The target is a co-chaperone DjlA N-terminal domain-containing protein from Gammaproteobacteria.

Target sequence: MKLLNKLFPKLNDEVSNDNSSDIDQLQMATCILLIEVSKSDDDFDIQEQDKIKDLVKKKFNIPQDKIDSIFMYCNKEHDSMTSLYDWTEVINKECNYEQKCMIIGFMWDIAFTDSKIDKYEDFTIRKVADLIYVKHMDFIALKNDRAT

Starting minibinder sequence: QKSKSSSSSAIKIAIAIAALFLLIIIRIIRQRLKREEKGNEEEAEEEIERLMEKAFSTAIRFFTMLTESNN

Predicted complex (target, then binder):
Amino acid sequence: MKLLNKLFPKLNDEVSNDNSSDIDQLQMATCILLIEVSKSDDDFDIQEQDKIKDLVKKKFNIPQDKIDSIFMYCNKEHDSMTSLYDWTEVINKECNYEQKCMIIGFMWDIAFTDSKIDKYEDFTIRKVADLIYVKHMDFIALKNDRAT
Amino acid sequence: QKSKSSSSSAIKIAIAIAALFLLIIIRIIRQRLKREEKGNEEEAEEEIERLMEKAFSTAIRFFTMLTESNN
Repeated sequence: MKLLNKLFPKLNDEVSNDNSSDIDQLQMATCILLIEVSKSDDDFDIQEQDKIKDLVKKKFNIPQDKIDSIFMYCNKEHDSMTSLYDWTEVINKECNYEQKCMIIGFMWDIAFTDSKIDKYEDFTIRKVADLIYVKHMDFIALKNDRAT
Repeated sequence: QKSKSSSSSAIKIAIAIAALFLLIIIRIIRQRLKREEKGNEEEAEEEIERLMEKAFSTAIRFFTMLTESNN
């Protein structure tokens, strides 16, 4: 079962290549998600979005016609998963408290990739934790568990 | 025989979780792009590559864990 088909069933008509390897489809799904998230982040301007587009194209070696199709899809379609509040609303409806804590823990795992926490990363994780009702003590404990 | 046909709900949860993880990654990428403008272009690109690989594997692992525990 292909991950891309699970994540973005509508994209199967435009950008999916059913003969692609699982790694290629994972890369394509990652690119689509990065573009969608960058467009929904109010702090990003158009120049920063263009730079992300170029980095994604270069890093994943995506043919120009495929990357253009992905951008056309992302620009044309405003689906139900386009904002932080849409994403956190799904988490609140479908996840229990333990799962919410796991989500916050994994966000800290990603933030500690560089061995330091930037103020922007802390603020973003705190905002998500507030929106999904993770208690402040658990937010701090999850951060401390990942710190050196 | 009743099948587990709640895959639509699981897909929504997976998308929401992946988007949250990518939000953090995009914030990190933004900081690296600011370094690139200051002349640290090669170092910033390498850091972005490591972050994208980490984020991709983390999102896939978490999605797999969440769909298995909900099933």

Every structure and outcome described here is computed, and none rests on a binding measurement.

## Candidate 1: R30K

R30, in the binder's first helix, forms a salt bridge with target E48, hydrogen-bonds to the backbone of D43 and lies against F44. With lysine in its place, predicted binding is essentially unchanged, and the starting design remains the current lead. K30 keeps these interactions, suggesting that either long, positive side chain suits this acidic site.

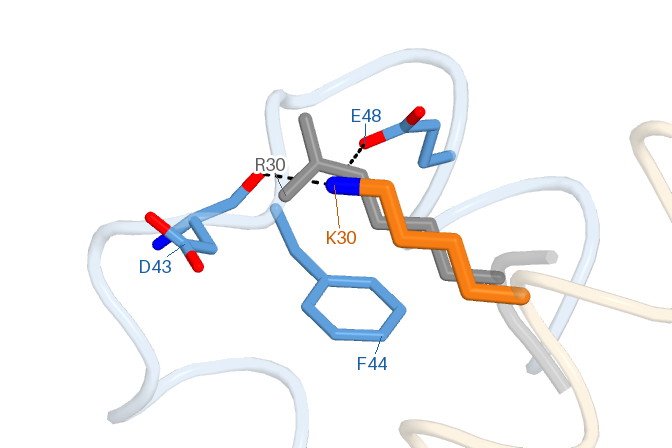
R30K beside target D43, F44 and E48, with the old side chain in gray, the new one in orange and target residues in blue. Throughout, dashed lines are the polar contacts of just the one model drawn; only those that persist from model to model count as bonds in the text.

## Candidate 2: R27I

Binder R27, one turn earlier, pairs with D41 and D43 in a target loop. The substitution is disfavored by the calculation and is dropped. The complex cannot be modelled reliably, so the new contacts are unknown, but isoleucine has no charge to offer the aspartates, which probably explains the result.

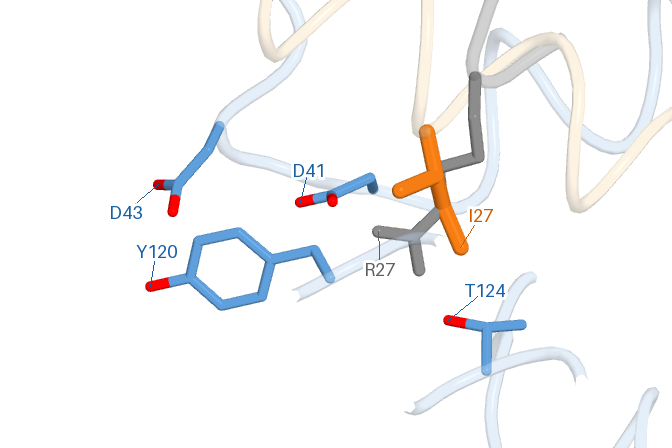
R27I with target D41, D43, Y120 and T124.

## Candidate 3: F21L

F21, midway along the first helix, rests on target F106, M107 and I110. The leucine variant is level with the current lead by the score and is not adopted. L21 reaches the same residues, so this hydrophobic patch does not seem to require an aromatic ring.

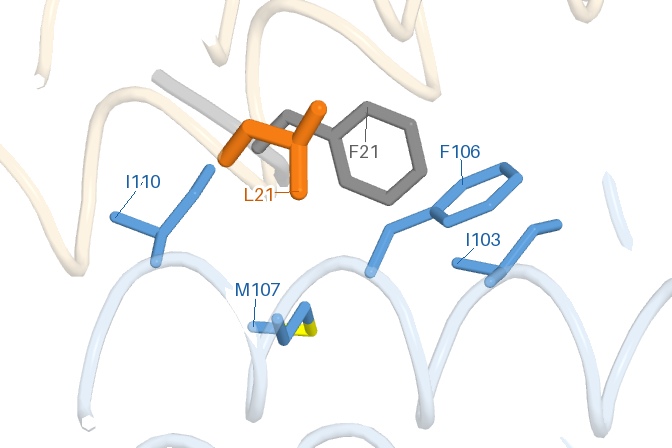
F21L with target I103, F106, M107 and I110.

## Candidate 4: I15R

I15, earlier in the first helix, only grazes target L7 and M81. The candidate is predicted to bind far better and becomes the current lead. R15 forms salt bridges with target E36 and D79, hydrogen-bonds to the backbones of L7 and M81, and lies against F8 and M81. The gain likely comes from arginine's reach and charge, which engage polar groups that isoleucine leaves unused.

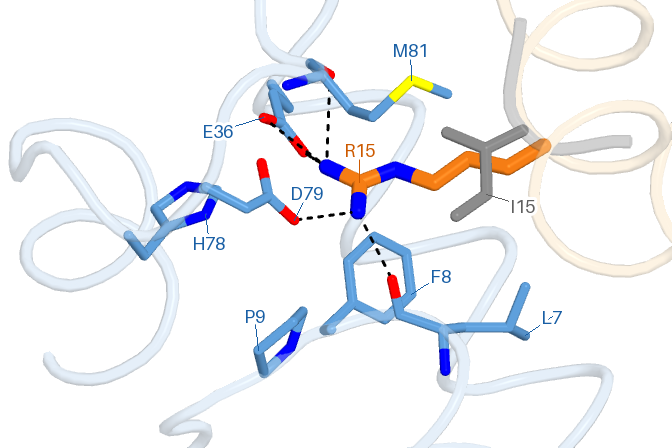
I15R with target L7, F8, E36, D79 and M81.

## Candidate 5: R50I

R50, in the binder's second helix, forms a salt bridge with target D114. The calculation is indifferent to the substitution, and the current lead stays. I50 makes no persistent contact with the target. The lost bridge appears dispensable, perhaps because binder R32 is also available to pair with D114.

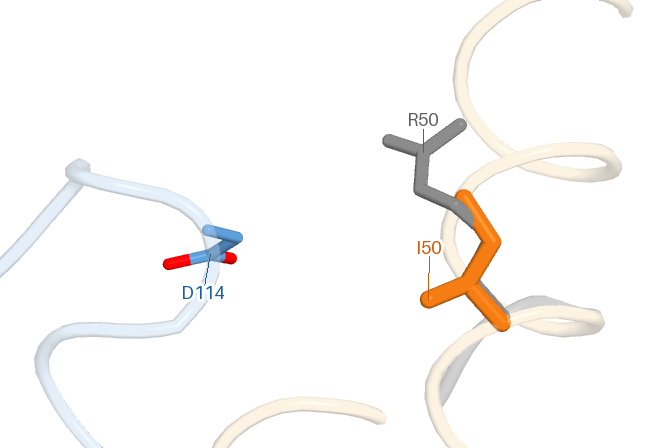
R50I with target D114.

## Candidate 6: A16M+I25T+E37F

All three positions lie in the first helix: A16 sits against target W87 and V90, I25 touches I110, and E37 pairs with K51. Predicted binding is far weaker, and the set is discarded. No dependable binding arrangement emerges. Crowding at position 16, reduced hydrophobicity at 25 and the lost charge at 37 could each contribute, but their effects cannot be separated.

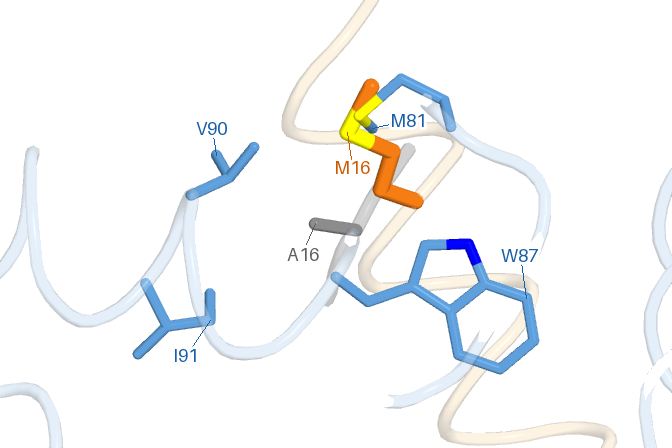
A16M, with the variant superimposed on the earlier design's pose, beside target M81, W87, V90 and I91.

## Candidate 7: I11F+L20M+K54L

In the first helix, I11 touches target K6 and L7, and L20 touches W87 and V128; in the second, K54 hydrogen-bonds to T113. The combination is expected to leave affinity about the same and is not retained. F11 adds target L3, M20 adds L84 and I91, and L54 touches T113 without the hydrogen bond. Meanwhile, binder R15 loses its salt bridges and its bond to the M81 backbone, so extra hydrophobic contact may be offsetting polar losses.

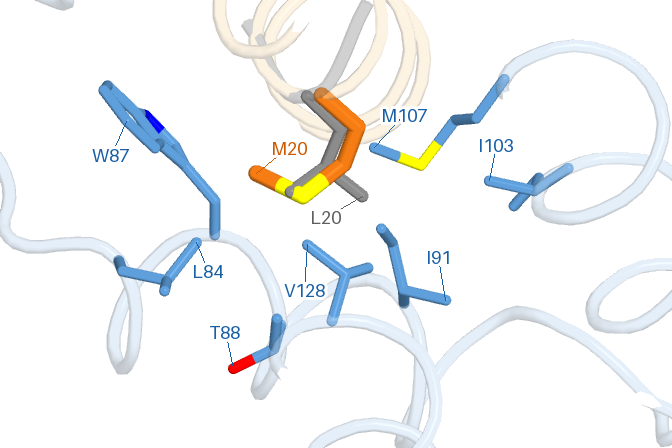
L20M with target L84, W87, I91 and V128.

## Candidate 8: A19W+L22V+I26M

Along the first helix, A19 touches target L33 and W87, L22 touches L33 and L34, and I26 lies among L34, V37, S38, F44 and I52. This candidate is inferior by the score, leaving the current lead in place. W19 meets target V37, L84 and W87, V22 adds V37, and M26 gives up S38. Binder R15 loses its hold on D79 and M81. The bulky tryptophan a turn away may displace it, although no substitution is tested alone.

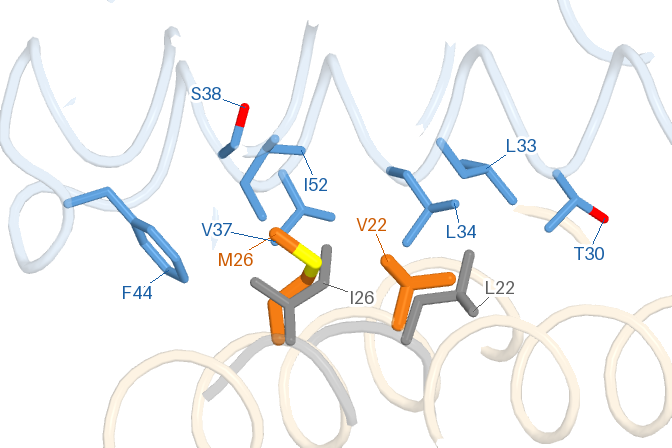
I26M and L22V with target L33, L34, V37, S38, F44 and I52.

## Candidate 9: I28K

I28, in the first helix, lies against target E121. The substitution is expected to enhance affinity and is carried forward with I15R. K28 forms salt bridges with target D114 and E121 and hydrogen-bonds to the backbone of A111. A hydrophobic side chain was facing an acidic surface, and supplying the complementary charge probably accounts for the gain.

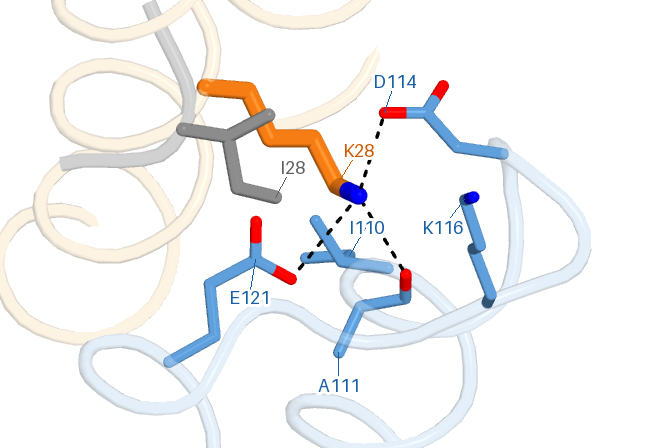
I28K with target A111, D114 and E121.

## Candidate 10: A16L

Binder A16 contacts target W87 and V90 through its single methyl group. The leucine variant is predicted to bind worse and is set aside. L16 touches the same residues, while its neighbor R15 loses the salt bridge to D79 and its contacts with M81. Together with candidate 6, which includes A16M, this suggests there is little room for a larger side chain here.

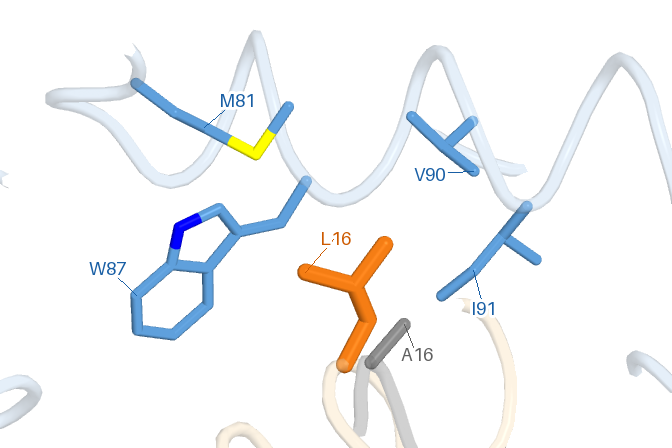
A16L with target M81, W87, V90 and I91.

## Candidate 11: S7R+I13L+L22M

S7, near the binder's N-terminus, has no lasting target contact, while in the same helix I13 touches target E94 and L22 touches L33 and L34. The combination is favored by the calculation, and all three substitutions enter the current lead. R7 still finds no steady partner, but L13 extends to target V90, I91 and C95, and M22 adds V37. Broader hydrophobic contact is a plausible cause, though the credit cannot be assigned to any one substitution.

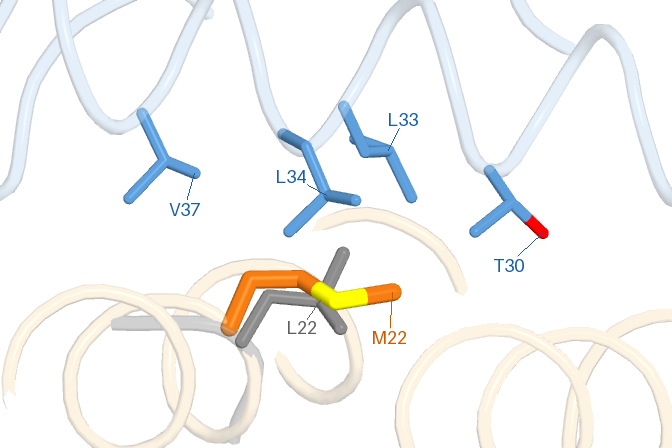
L22M with target T30, L33, L34 and V37.

## Candidate 12: L13F

The newly introduced L13 lies against target V90, I91, E94 and C95. With phenylalanine, predicted binding is weaker, so leucine stays. F13 has the same partners, but the second helix loses contacts, including those of binder E53 with target K59 and binder R61 with target F106. The rigid ring may shift the binder slightly; the local contacts alone do not explain the result.

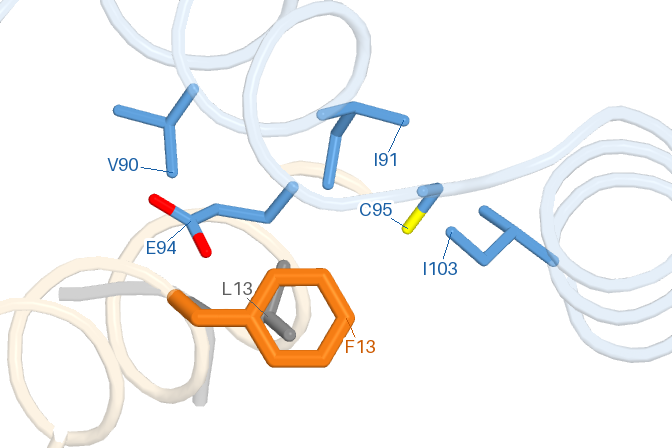
L13F with target V90, I91, E94 and C95.

## Candidate 13: I11A+I17M+A18M

In the first helix, I11 touches target K6 and L7, I17 touches I91 and I103, and A18 only brushes L33. The set is expected to reduce affinity and is not kept. M18 settles against L33, but A11 loses L7, M17 loses I91, and binder R15 no longer bonds to the M81 backbone. The losses may together outweigh the added contact.

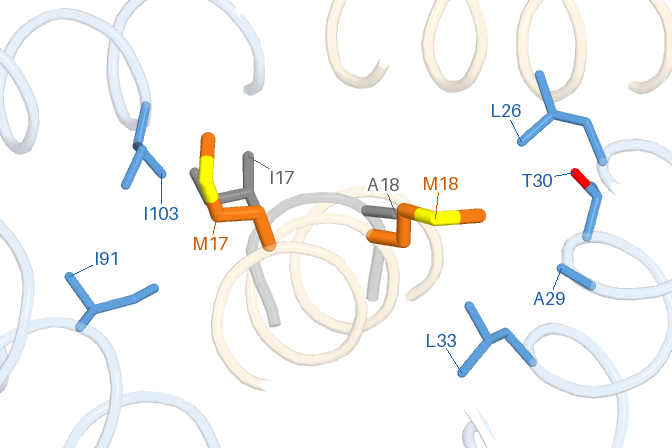
I17M and A18M with target L33, I91 and I103.

## Candidate 14: A19M+E49M+K54R

A19 in the first helix sits against target W87; in the second, E49 pairs with K59, and K54 makes slight contact with I110 and T113. The candidate is strongly disfavored by the calculation and is discarded. M19 spreads to target L33, E36 and V37, M49 touches K59 and F60 without a salt bridge, and R54 only skims T113. As in candidate 8, a larger residue 19 coincides with loss of the bond from binder R15 to the M81 backbone. Crowding may contribute, as may the missing charge at 49.

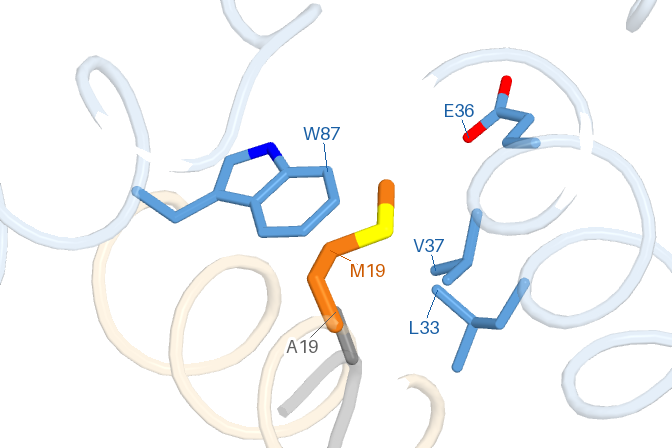
A19M with target L33, E36, V37 and W87.

## Candidate 15: I25L

In the current lead, I25 of the first helix makes only marginal contact with target I110. Its replacement is inferior by the score, and isoleucine is retained. L25 meets I110 more fully, but binder M52, E53 and A55 lose contact with target V56, K59 and L34, respectively. The different branching may disturb how the second helix sits.

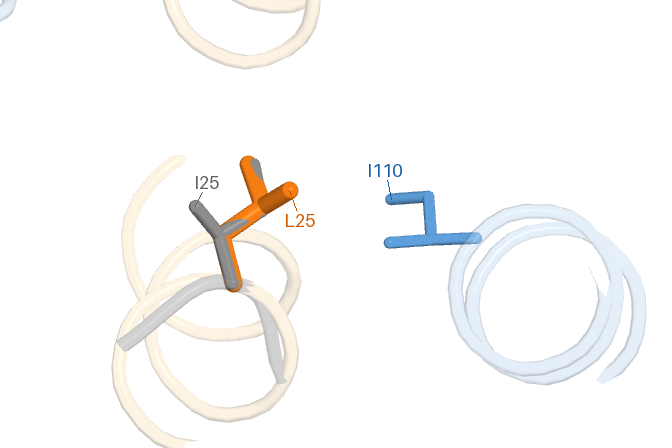
I25L with target I110.

## Candidate 16: R30K+A59I+F63Y

Binder R30 engages target D43, F44 and E48. In the second helix, A59 lightly touches target L26 and T30, and F63 lies among L3, L7, L26, A29 and L33. The combination is predicted to bind worse, and the current lead stands. K30 keeps the E48 salt bridge but not the one to D43, I59 rests on L26 and T30, and Y63 retains only L3 and L26. Since R30K alone was neutral in the starting design, added bulk at 59 or a hydroxyl in the hydrophobic site at 63 is the likelier cause.

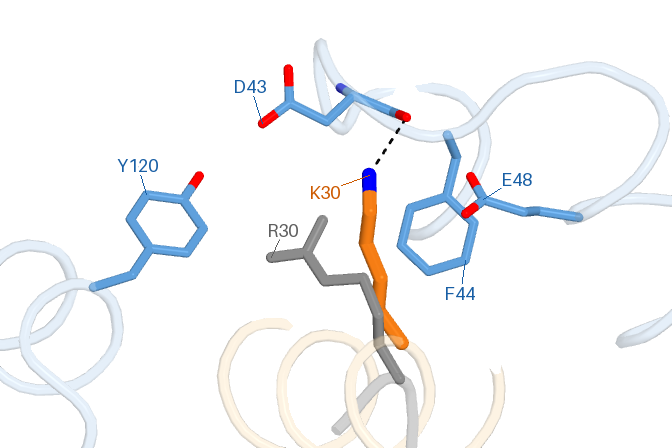
R30K with target D43, F44, E48 and Y120.

## The resulting design

The best design is candidate 11, which carries S7R+I13L+I15R+L22M+I28K. It is predicted to bind far better than the starting design, and its interface is modelled with confidence.

Final sequence: QKSKSSRSSAIKLARAIAALFMLIIIRKIRQRLKREEKGNEEEAEEEIERLMEKAFSTAIRFFTMLTESNN

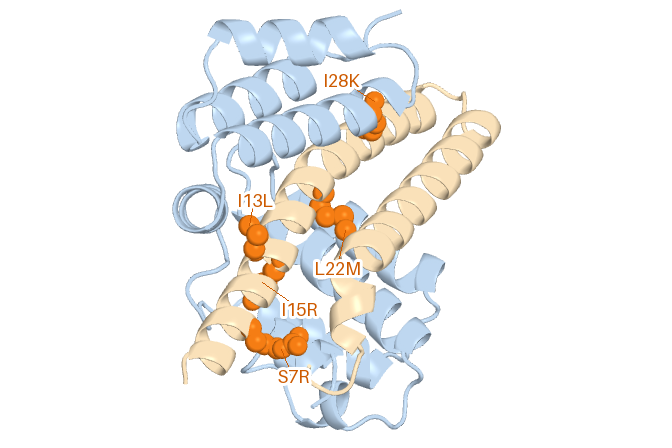
The whole final complex, with the target in pale blue, the binder in pale orange and side chains that differ from the start as orange spheres.

## What the predictions favor

The predictions favor a hydrophobic first helix with positive side chains placed to meet the target's acidic groups. Arginine at binder position 15, reaching target E36 and D79, gives the largest predicted gain, and lysine at 28 adds another through D114 and E121. Position 27 favors keeping its arginine for D41 and D43, whereas 30 accepts arginine or lysine beside E48. The charge at 50 appears optional.

Between these sites, binder L13, I17 and L20 cover the target surface around W87, I91 and I103, while M22, L23 and I26 cover that around L34 and V37. Binder I24 and either phenylalanine or leucine at 21 meet target M107 and I110. The second helix contributes M52 against target L55 and F60, F63 against the patch around L3 and L26, and glutamates at 49 and 53 opposite K59.

The calculations argue against isoleucine at binder position 27, phenylalanine at 13, leucine at 25 and enlarging the alanine at 16. Larger residues at 19 and the pairing of I59 with Y63 also look unfavorable, though they are seen only alongside other substitutions. Added local contact is no guarantee of stronger predicted binding, particularly when interactions elsewhere along the helices are lost.